This is a post about an antibody Fv, a paired heavy and light variable domain, designed against the glutaredoxin domain-containing protein of Pseudomonas alcaligenes. All structures and binding outcomes here are computed inferences; nothing was measured.

Target: MKKILLLAALLALGHKGWTYYQAQNVQPRYAHDYLAVYGRDSCGYTQGTLQALRQAGVRFEYLNIDDPAVADGLHARMTAQGIDTRHYLLPVVDLSDEISVRPNNAELVRAARAQSL

Starting design, heavy then light chain: VH: DVQLQESGPSLVKPSQTLSLTCSVTGDFLTSGMLSWIRKFPGNRLEYMGYVQANGNNNYNPSLKSRISITRDTSKNQYYLDLNSVTTEDTATYYCANNFRRYWGQGTLVTVSA VL: DIVLTQSPATLSVTPGNSVSLSCRASQSVSAYHHWYQQKSHESPRLLIKYARRLASGIPSRFRGRGRGTRFRLSINSVETEDFGMYFCQQSLYGQRTFGGGTKLEIK

In silico complex, binder last:
């Protein structure tokens, strides 16, 4: 009897923790304008986008999705925005809460500069 | 800046297909998604669906049998087709980008015999 | 389906006073909740995203609160430009629904 009630209480606490975690992962990374690039070191398209941003002097943050925590956070936000998380190309960019998959690099540079990044 | 502009007929007869175009200009990311939303008389809003850069769609289940949202990347244009319209489809139609950060001005479509 | 119920349907206020608008969800949407303003003859404008975050360019007199099933939009010291329709919207699981709206009008 006591063991069953304790297990039920632990499951309820775990559920509340999971729900809270999901809510935290839907938020934009920052309240201000920003550019985050999600990709892999081994991905040529990712490296091409990073090089284009560096050459243009655009401020950005690179996140490697081989880290499970990075991937999980990205996927939660993609899901909340209606973007398929099962199969997608890299890089995935987050320009001030606008998440898109494998953007055109010249377009990305212009859009980032329009936000003074 | 990004500008969105809806265009198409203002009057459509019942049973016909309502066809609208959203034209996008400015610092738009073609890798983004484009949504269609409508506002009925009486100020009720309905999310209709979206299209992603890869061509994938997500439609409101209530419209799934009648709606098609497509794109032409060479023209920066997005299209809404709504088949078999009735007078209850009379609404102001909006396109929106960047998770509703940018909206078109809207176009009123009246469905009437 | 997640239903959003806004109240009141109409809210009359004298400029300079403060108001609070309510939105209730039929089931938890966590923080996946947003507020829009639509003035006459204009497109909707995003005010608050993710329950509490002020959208870019929105005056600080707007404030969002809530999570789960109960959400509120507060407007401190209402200005004449604030009159119009206010809609809540949820975005949980990719399906998006709007509330029925609250009309904010001059008293």
């Amino acid at each position: 009897m006591k063991k069953i009630l304790l297990l039920a209480a632990l499951l309820a606490l775990g559920h509340k923790g999971w729900t809270y975690y999901q809510a935290q992962n839907v938020q934009p990374r920052y309240a201000h304008d920003y550019l985050a690039v999600y990709g892999r070191d081994s991905c040529g398209y990712t490296q091409g986008t990073l090089q284009a941003l560096r050459q243009a002097g655009v401020r950005f943050e690179y996140l490697n999705i081989d880290d499970p925590a990075v991937a999980d956070g990205l996927h939660a936000r993609m899901t909340a925005q209606g973007i398929d998380t099962r199969h997608y190309l890299l890089p995935v960019v987050d320009l001030s809460d606008e998440i898109s998959v494998r953007p055109n690099n010249a377009e990305l540079v212009r859009a980032a500069r329009a936000q003074s990044l | 800046d990004v500008q969105l502009q809806e265009s198409g007929p203002s009057l459509v007869k019942p049973s016909q297909t309502l066809s609208l175009t959203c034209s996008v200009t400015g610092d738009f990311l073609t890798s983004g998604m484009l949504s269609w939303i409508r506002k009925f008389p009486g100020n009720r809003l309905e999310y209709m669906g979206y299209v992603q850069a890869n061509g994938n769609n997500n439609y409101n289940p209530s419209l799934k049998s009648r709606i098609s949202i497509t794109r032409d990347t060479s023209k920066n244009q997005y299209y809404l087709d709504l088949n078999s319209v009735t007078t209850e489809d009379t609404a102001t139609y909006y396109c929106a980008n960047n998770f509703r950060r940018y909206w078109g001005q809207g176009t009123l479509v009246t469905v009437s015999a | 389906d997640i239903v959003l119920t806004q109240s009141p349907a109409t809210l009359s206020v004298t400029p300079g006073n403060s108001v609070s608008l309510s939105c209730r969800a039929s089931q938890s949407v966590s923080a996946y909740h947003h507020w829009y303003q639509q003035k006459s003859h204009e497109s909707p404008r995003l005010l608050i995203k993710y329950a509490r975050r002020l959208a870019s360019g929105i005056p600080s007199r707007f404030r969002g609160r809530g999570r789960g099933t109960r959400f509120r939009l507060s407007i401190n010291s209402v200005e004449t430009e604030d009159f119009g329709m206010y809609f809540c919207q949820q975005s949980l699981y990719g399906q998006r629904t709007f509330g029925g709206g609250t009309k904010l009008e001059i008293k």

Binder residues carry the prefix H: or L:, numbered sequentially along each chain; residues without a prefix belong to the target. The modelled site has two sides. The heavy chain's first loop meets the helix holding Glu107, Leu108 and Ala111, plus nearby Ser100 and Pro103. The light chain covers Tyr20 to Ala31 and reaches Ala80 and Asp97. In the starting design, H:Leu29 sits against the helix, H:Thr30 hydrogen-bonds Glu107, H:Ser31 hydrogen-bonds Ser100, and L:Arg53 hydrogen-bonds Gln27.

Problem: Take L:Tyr32Thr/L:Gly94Thr. L:Tyr32 rests against Val26 and Ala80, while L:Gly94 only grazes Gly82. Is it true, as my colleague thinks, that this variant is predicted to bind more poorly than the starting design?

Solution: Yes, your colleague is right, and the predicted drop is large. The model cannot place the variant reliably, so there are no new contacts to read. The two mutations came together, and neither can be singled out.

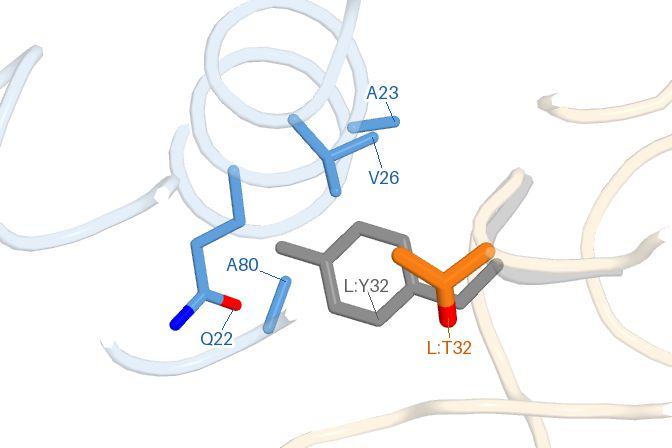
L:Tyr32Thr laid onto the earlier design's pose, with the old side chain gray, the new one orange and target residues Gln22, Ala23, Val26 and Ala80 blue. Each close-up shows one of several predicted models, with close polar atoms joined by dashes; the description keeps to bonds found in a majority of the models.

Problem: Next comes H:Phe28Ile/H:Asn98Thr/L:Ser91Asp, again on the starting design. All three old residues have only slight contacts: H:Phe28 with Glu107, H:Asn98 with Asp97 and Glu98, L:Ser91 with Ala80. Where does the variant land relative to the best design so far?

Solution: Below it, by prediction. H:Ile28 and L:Asp91 keep the same light contacts, while H:Thr98 has no lasting one. H:Asp27 gains a salt bridge with Arg110, yet the ranking still falls. The contacts don't say which mutation is responsible.

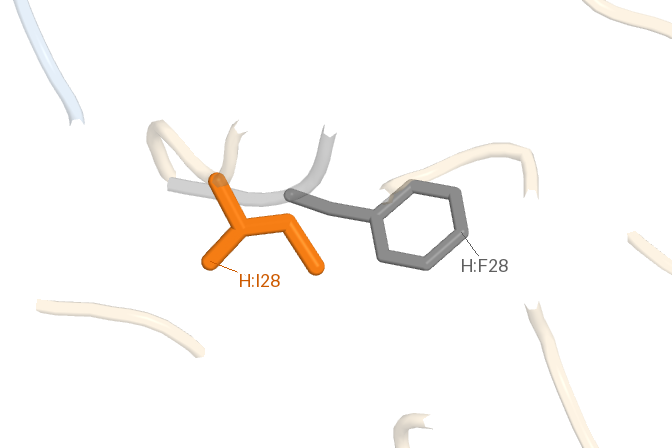
H:Phe28Ile, old side chain gray and new one orange, with no target residue close enough to be drawn.

Problem: Consider H:Ser31Arg/H:Phe99Ala on the unchanged starting design. H:Ser31 hydrogen-bonds Ser100 and rests against Pro103; H:Phe99 just brushes Asp97. Does this pair reduce predicted binding to the target?

Solution: No, predicted binding holds at about the same level. H:Arg31 stays against Pro103 and hydrogen-bonds the backbone of Val101 and Arg102, and H:Ala99 settles on Glu98. Elsewhere, L:Arg53 loses its bond to Gln27 while heavy-chain residues gain bonds to Gln81 and Glu98. Gains and losses probably offset. The starting design stays in place.

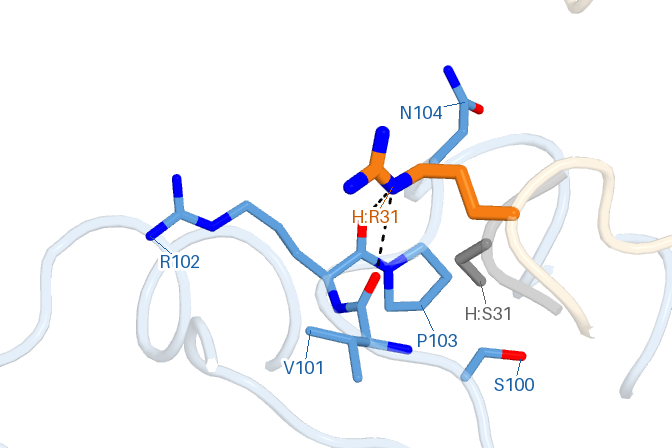
H:Ser31Arg beside target residues Ser100, Val101, Arg102, Pro103 and Asn104.

Problem: Now H:Leu29Gln/L:Arg96Lys. H:Leu29 lies against Glu107, Leu108 and Ala111 on the target helix; L:Arg96 lightly touches Gln81. What verdict would you give this variant for predicted binding?

Solution: Unfavourable; predicted binding goes down a long way. The variant has no trustworthy modelled pose. A likely contributor is polar glutamine replacing a greasy side chain beside Leu108 and Ala111, though the lysine came along too.

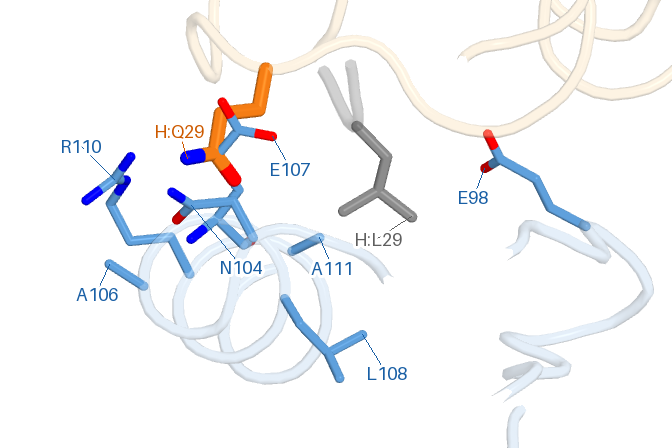
H:Leu29Gln laid onto the earlier design's pose, near target residues Glu98, Asn104, Ala106, Glu107, Leu108, Arg110 and Ala111.

Problem: In a hypothetical where the starting design, still the best so far, acquires H:Thr30Phe/H:Gln52Arg/H:Phe99Met, which direction would predicted binding move? H:Thr30 hydrogen-bonds Glu107 through both backbone and side chain, H:Gln52 grazes Gly82 and Ile83, and H:Phe99 brushes Asp97.

Solution: Downward, most likely. The pose shifts, and H:Phe30 spreads over Leu95, Glu98, Ser100, Pro103, Leu108 and Ala111. H:Arg52 rests on Ile83, while H:Met99 finds no steady partner. H:Leu29 loses its contacts with the helix. Perhaps the bulky phenylalanine takes over that greasy surface at the leucine's expense.

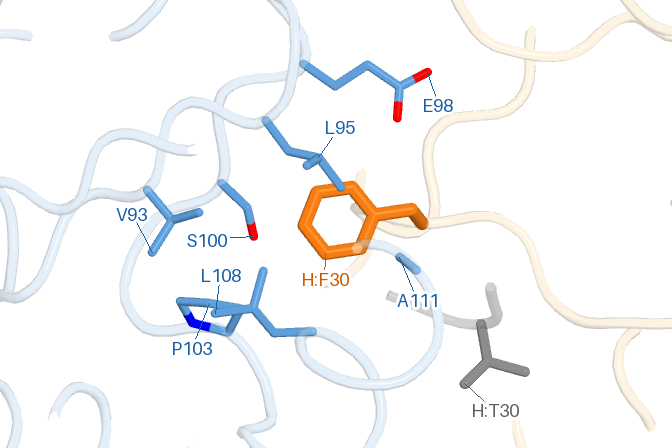
H:Thr30Phe, with the old binder laid onto the new pose, near target residues Val93, Leu95, Glu98, Ser100, Pro103, Leu108 and Ala111.

Problem: L:Tyr32Ser/L:Tyr93Glu also starts from the original design. L:Tyr32 covers Val26 and Ala80; L:Tyr93 touches Thr79 lightly. Is it true, as my colleague suspects, that this variant is predicted to bind more poorly than the best design so far?

Solution: No, it is predicted to bind more strongly, and both mutations are carried forward. The new contacts are modest: L:Ser32 skims Val26, and L:Glu93 skims Thr79 and Ala80. They don't explain the gain, and the pair can't be separated.

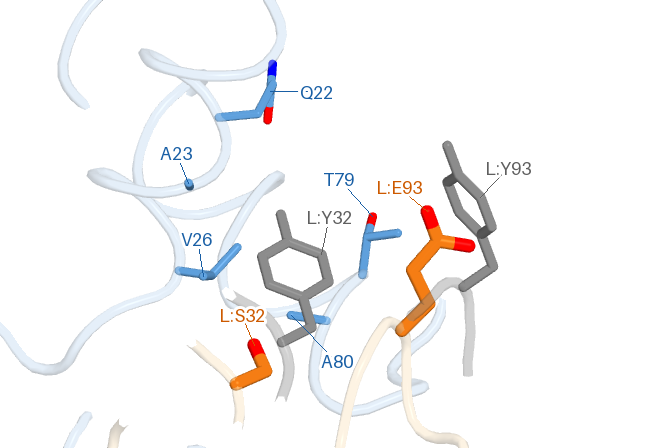
L:Tyr32Ser and L:Tyr93Glu near target residues Gln22, Ala23, Val26, Thr79 and Ala80.

Problem: Onto that new best design go H:Ala53Ser/L:Ser30Gly/L:Leu92Phe. H:Ala53 and L:Leu92 have no steady target contact, and L:Ser30 only grazes Ala23. Where does this variant land relative to the best design so far?

Solution: Above it, by prediction, and all three mutations are kept. L:Phe92 now lies against Tyr20, Ala23 and Gln24. The backbone of L:Gly30 hydrogen-bonds Gln24, as do the backbone and side chain of L:Ser28. H:Ser53 still touches nothing. The larger, aromatic L:Phe92 plausibly helps by filling space beside Tyr20, though it did not act alone.

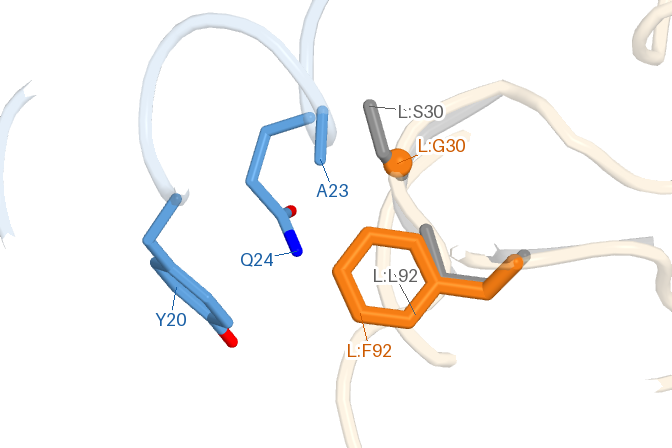
L:Leu92Phe and L:Ser30Gly near target residues Tyr20, Ala23 and Gln24.

Problem: With those mutations in place, try H:Ser31Glu/L:Arg52Tyr. H:Ser31 hydrogen-bonds Ser100 and rests on Pro103; L:Arg52 brushes Gln27. Does this pair reduce predicted binding?

Solution: Yes, it reduces it greatly. The pose shifts, leaving H:Glu31 against Arg102 and L:Tyr52 only grazing Ala31. H:Leu29 loses Glu107 and Ala111, and H:Thr30 loses its backbone bond to Glu107. That weakened grip on the helix is the likeliest reason, whichever mutation set it off. The best design so far is unchanged.

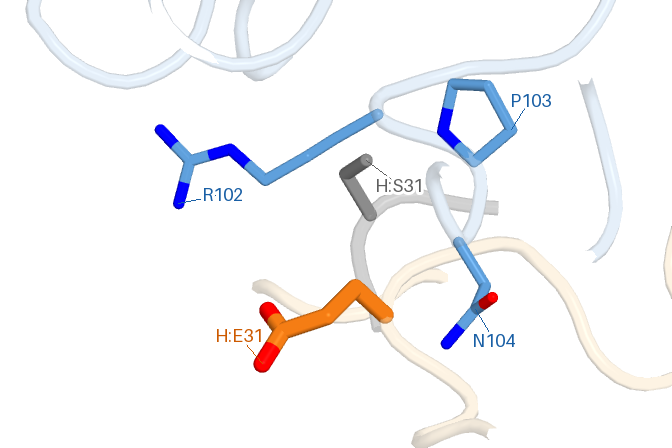
H:Ser31Glu, with the old binder laid onto the new pose, near target residues Arg102, Pro103 and Asn104.

Problem: What verdict would you give H:Gly26Ala/L:Phe92Leu for predicted binding? H:Gly26 has no steady contact, while L:Phe92 lies against Tyr20, Ala23 and Gln24.

Solution: Unfavourable; predicted binding goes down sharply. L:Leu92 keeps only Ala23, and H:Ala26 still touches nothing. On the heavy side, H:Leu29 and H:Thr30 lose contacts with Glu107. Losing the aromatic ring probably costs something, but H:Gly26Ala may share the blame. Neither mutation is kept.

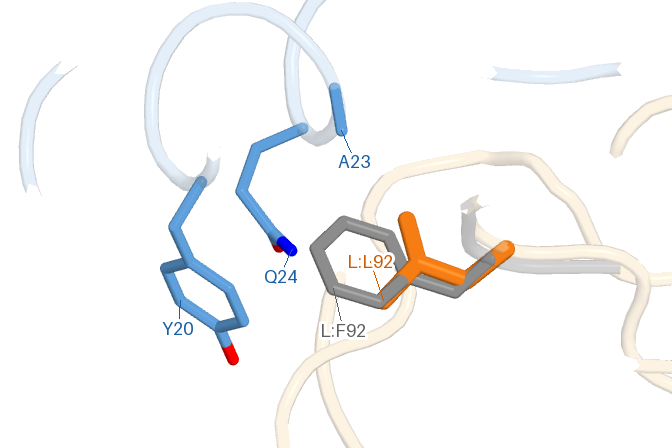
L:Phe92Leu near target residues Tyr20, Ala23 and Gln24.

Problem: In a hypothetical where the best design so far acquires H:Asn98Arg/L:Ser32Phe, which direction would predicted binding move? H:Asn98 grazes Glu98, and L:Ser32 grazes Ala23 and Val26.

Solution: Downward, most likely, and far. The model gives no dependable pose, so the contacts can't explain why. Both mutations introduce much larger side chains, and crowding is a reasonable guess. The previous best stands.

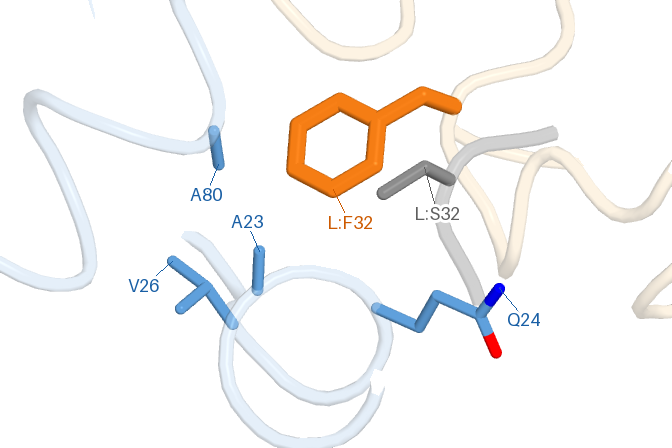
L:Ser32Phe near target residues Ala23, Gln24, Val26 and Ala80.

Problem: Now H:Ser31Ala/L:Tyr50Pro/L:Arg53Leu. H:Ser31 hydrogen-bonds Ser100 and rests on Pro103. L:Tyr50 lies against Gln27, Pro28 and Asp97 and hydrogen-bonds Asp97; L:Arg53 hydrogen-bonds Gln27 and covers Pro28. Is my colleague justified in thinking that this variant is predicted to bind more poorly than the best design so far?

Solution: Yes, your colleague is right, by a wide predicted margin. The pose shifts. L:Pro50 keeps only Pro28, L:Leu53 sits on Pro28 and Ala31, and H:Ala31 has just glancing contacts. The likely cost is polar: none of the three replacement side chains can hydrogen-bond. The design underneath stays as it was.

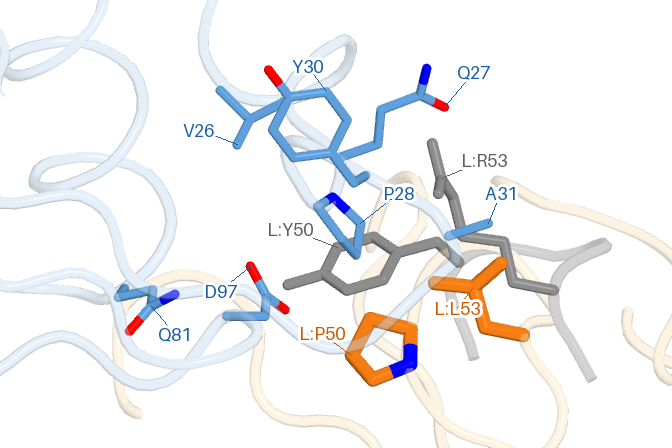
L:Tyr50Pro and L:Arg53Leu near target residues Val26, Gln27, Pro28, Tyr30, Ala31, Gln81 and Asp97.

Problem: L:Tyr50Ala/L:Phe92Asn/L:Gly94Leu changes three contacting light-chain residues. L:Tyr50 hydrogen-bonds Asp97 and covers Gln27 and Pro28, L:Phe92 lies against Tyr20, Ala23 and Gln24, and L:Gly94 pairs backbone to backbone with Ala80. Where does it land relative to the best design so far?

Solution: Far below it, by prediction. No reliable pose emerges. Replacing two aromatic residues with smaller ones probably strips away contact surface, but the shares of the three mutations can't be separated. None is carried forward.

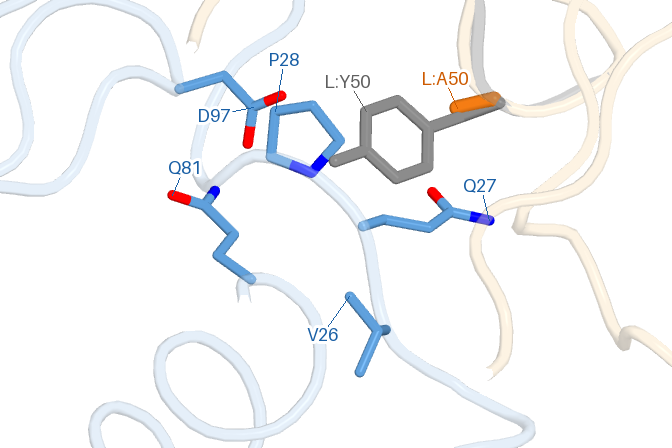
L:Tyr50Ala laid onto the earlier design's pose, near target residues Val26, Gln27, Pro28, Gln81 and Asp97.

Problem: Does H:Ser31Arg/L:Arg52His/L:Arg53Lys reduce predicted binding to the target? H:Ser31 hydrogen-bonds Ser100 and rests on Pro103, L:Arg52 brushes Gln27, and L:Arg53 hydrogen-bonds Gln27 and covers Pro28.

Solution: No, predicted binding holds at about the same level. H:Arg31 forms a salt bridge with Glu107, but H:Thr30 gives up its contacts there and H:Asp27 comes close to the like-charged Glu107. L:His52 has no steady contact, and L:Lys53 only skims Pro28, Tyr30 and Ala31. The new salt bridge may pay for the losses. The variant isn't adopted.

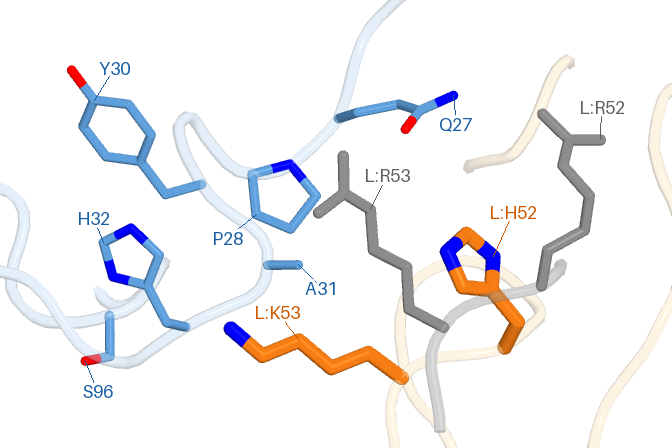
L:Arg53Lys and L:Arg52His near target residues Gln27, Pro28, Tyr30, Ala31, His32 and Ser96.

Problem: What verdict would you give H:Asp27Glu/L:Ser28His/L:Phe92Met for predicted binding? H:Asp27 grazes Arg110, Ala111 and Ala114, L:Ser28 hydrogen-bonds Gln24 through backbone and side chain, and L:Phe92 lies against Tyr20, Ala23 and Gln24.

Solution: Unfavourable; predicted binding goes down by a large step. The modelled pose is too uncertain to give contacts. Methionine lacks the aromatic ring of L:Phe92, a plausible part of the loss, but the other two mutations may matter as well. The best design so far keeps its place.

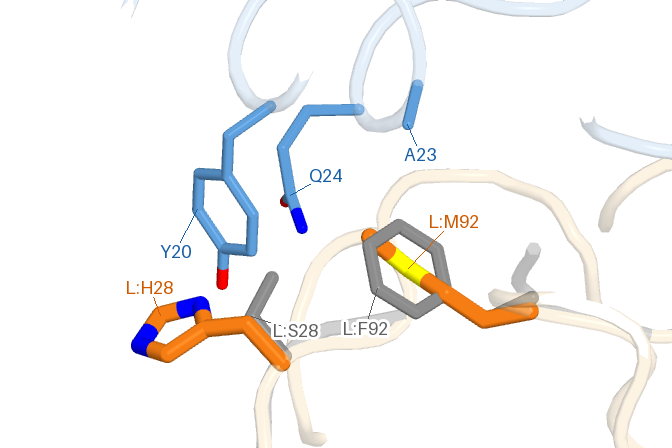
L:Phe92Met and L:Ser28His laid onto the earlier design's pose, near target residues Tyr20, Ala23 and Gln24.

Problem: In a hypothetical where the best design so far acquires L:Val29Gly/L:Arg96Lys, which direction would predicted binding move? L:Val29 grazes Gln24, and L:Arg96 grazes Gln81.

Solution: Downward, most likely. L:Lys96 keeps the light contact with Gln81, but L:Gly29 has none. L:Ser28 and L:Gly30 lose their backbone bonds to Gln24, and L:Arg67 loses its bond to that residue's backbone. Glycine may loosen this loop, which would fit those losses. Neither mutation is kept.

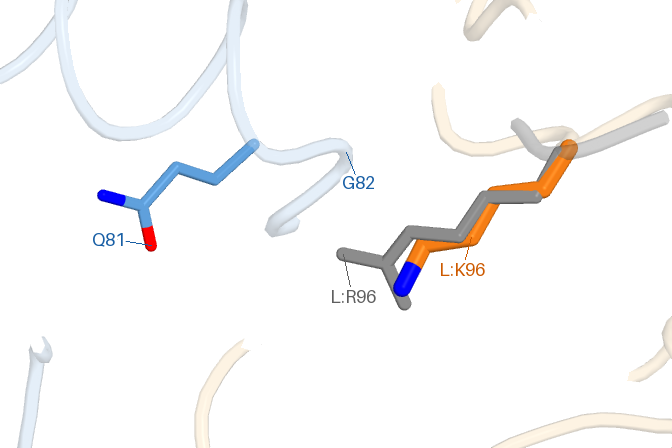
L:Arg96Lys, with the old binder laid onto the new pose, near target residues Gln81 and Gly82.

The overall best is therefore the design carrying H:Ala53Ser, L:Ser30Gly, L:Tyr32Ser, L:Leu92Phe and L:Tyr93Glu. It is predicted to bind far more strongly than the starting design, with moderate confidence in the modelled interface.

Final design, heavy then light chain: VH: DVQLQESGPSLVKPSQTLSLTCSVTGDFLTSGMLSWIRKFPGNRLEYMGYVQSNGNNNYNPSLKSRISITRDTSKNQYYLDLNSVTTEDTATYYCANNFRRYWGQGTLVTVSA VL: DIVLTQSPATLSVTPGNSVSLSCRASQSVGASHHWYQQKSHESPRLLIKYARRLASGIPSRFRGRGRGTRFRLSINSVETEDFGMYFCQQSFEGQRTFGGGTKLEIK

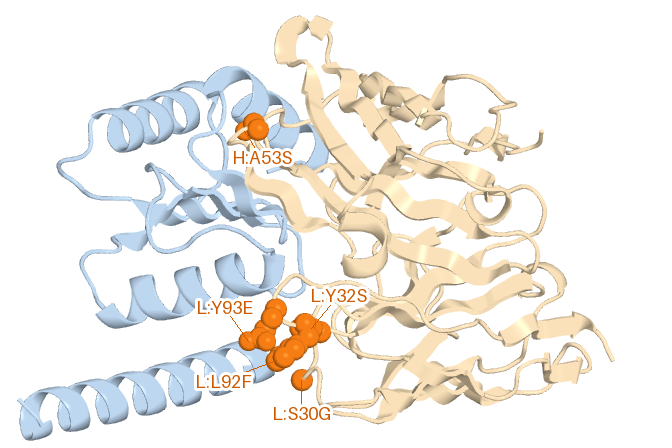
The whole final complex, target pale blue and binder pale orange, with the side chains that differ from the start as orange spheres.

So what does this target want from a binder? On the helix side, the predictions favor a greasy side chain at H:29, against Leu108 and Ala111, and a small, hydrogen-bonding threonine at H:30, beside Glu107. At H:31, serine and arginine both hold up, while glutamate and alanine appear only in variants that fall far.

On the light-chain side, the predictions favor phenylalanine at L:92, against Tyr20, Ala23 and Gln24; variants with leucine, asparagine or methionine there all drop sharply, though always with other mutations present. Tyrosine at L:50, reaching Pro28 and Asp97, looks worth keeping. Arginine at L:53 suits Gln27 and Pro28, and lysine seems tolerated. L:28 to L:30 are best left able to hydrogen-bond Gln24, and L:94 is best left as glycine beside Ala80. Serine at L:32 is favored in this setting, but its benefit can't be separated from glutamate at L:93.

What to avoid, with the same caution about combined mutations, is polarity at H:29, bulk at H:30 or L:32, and loss of the aromatic side chains at L:50 and L:92.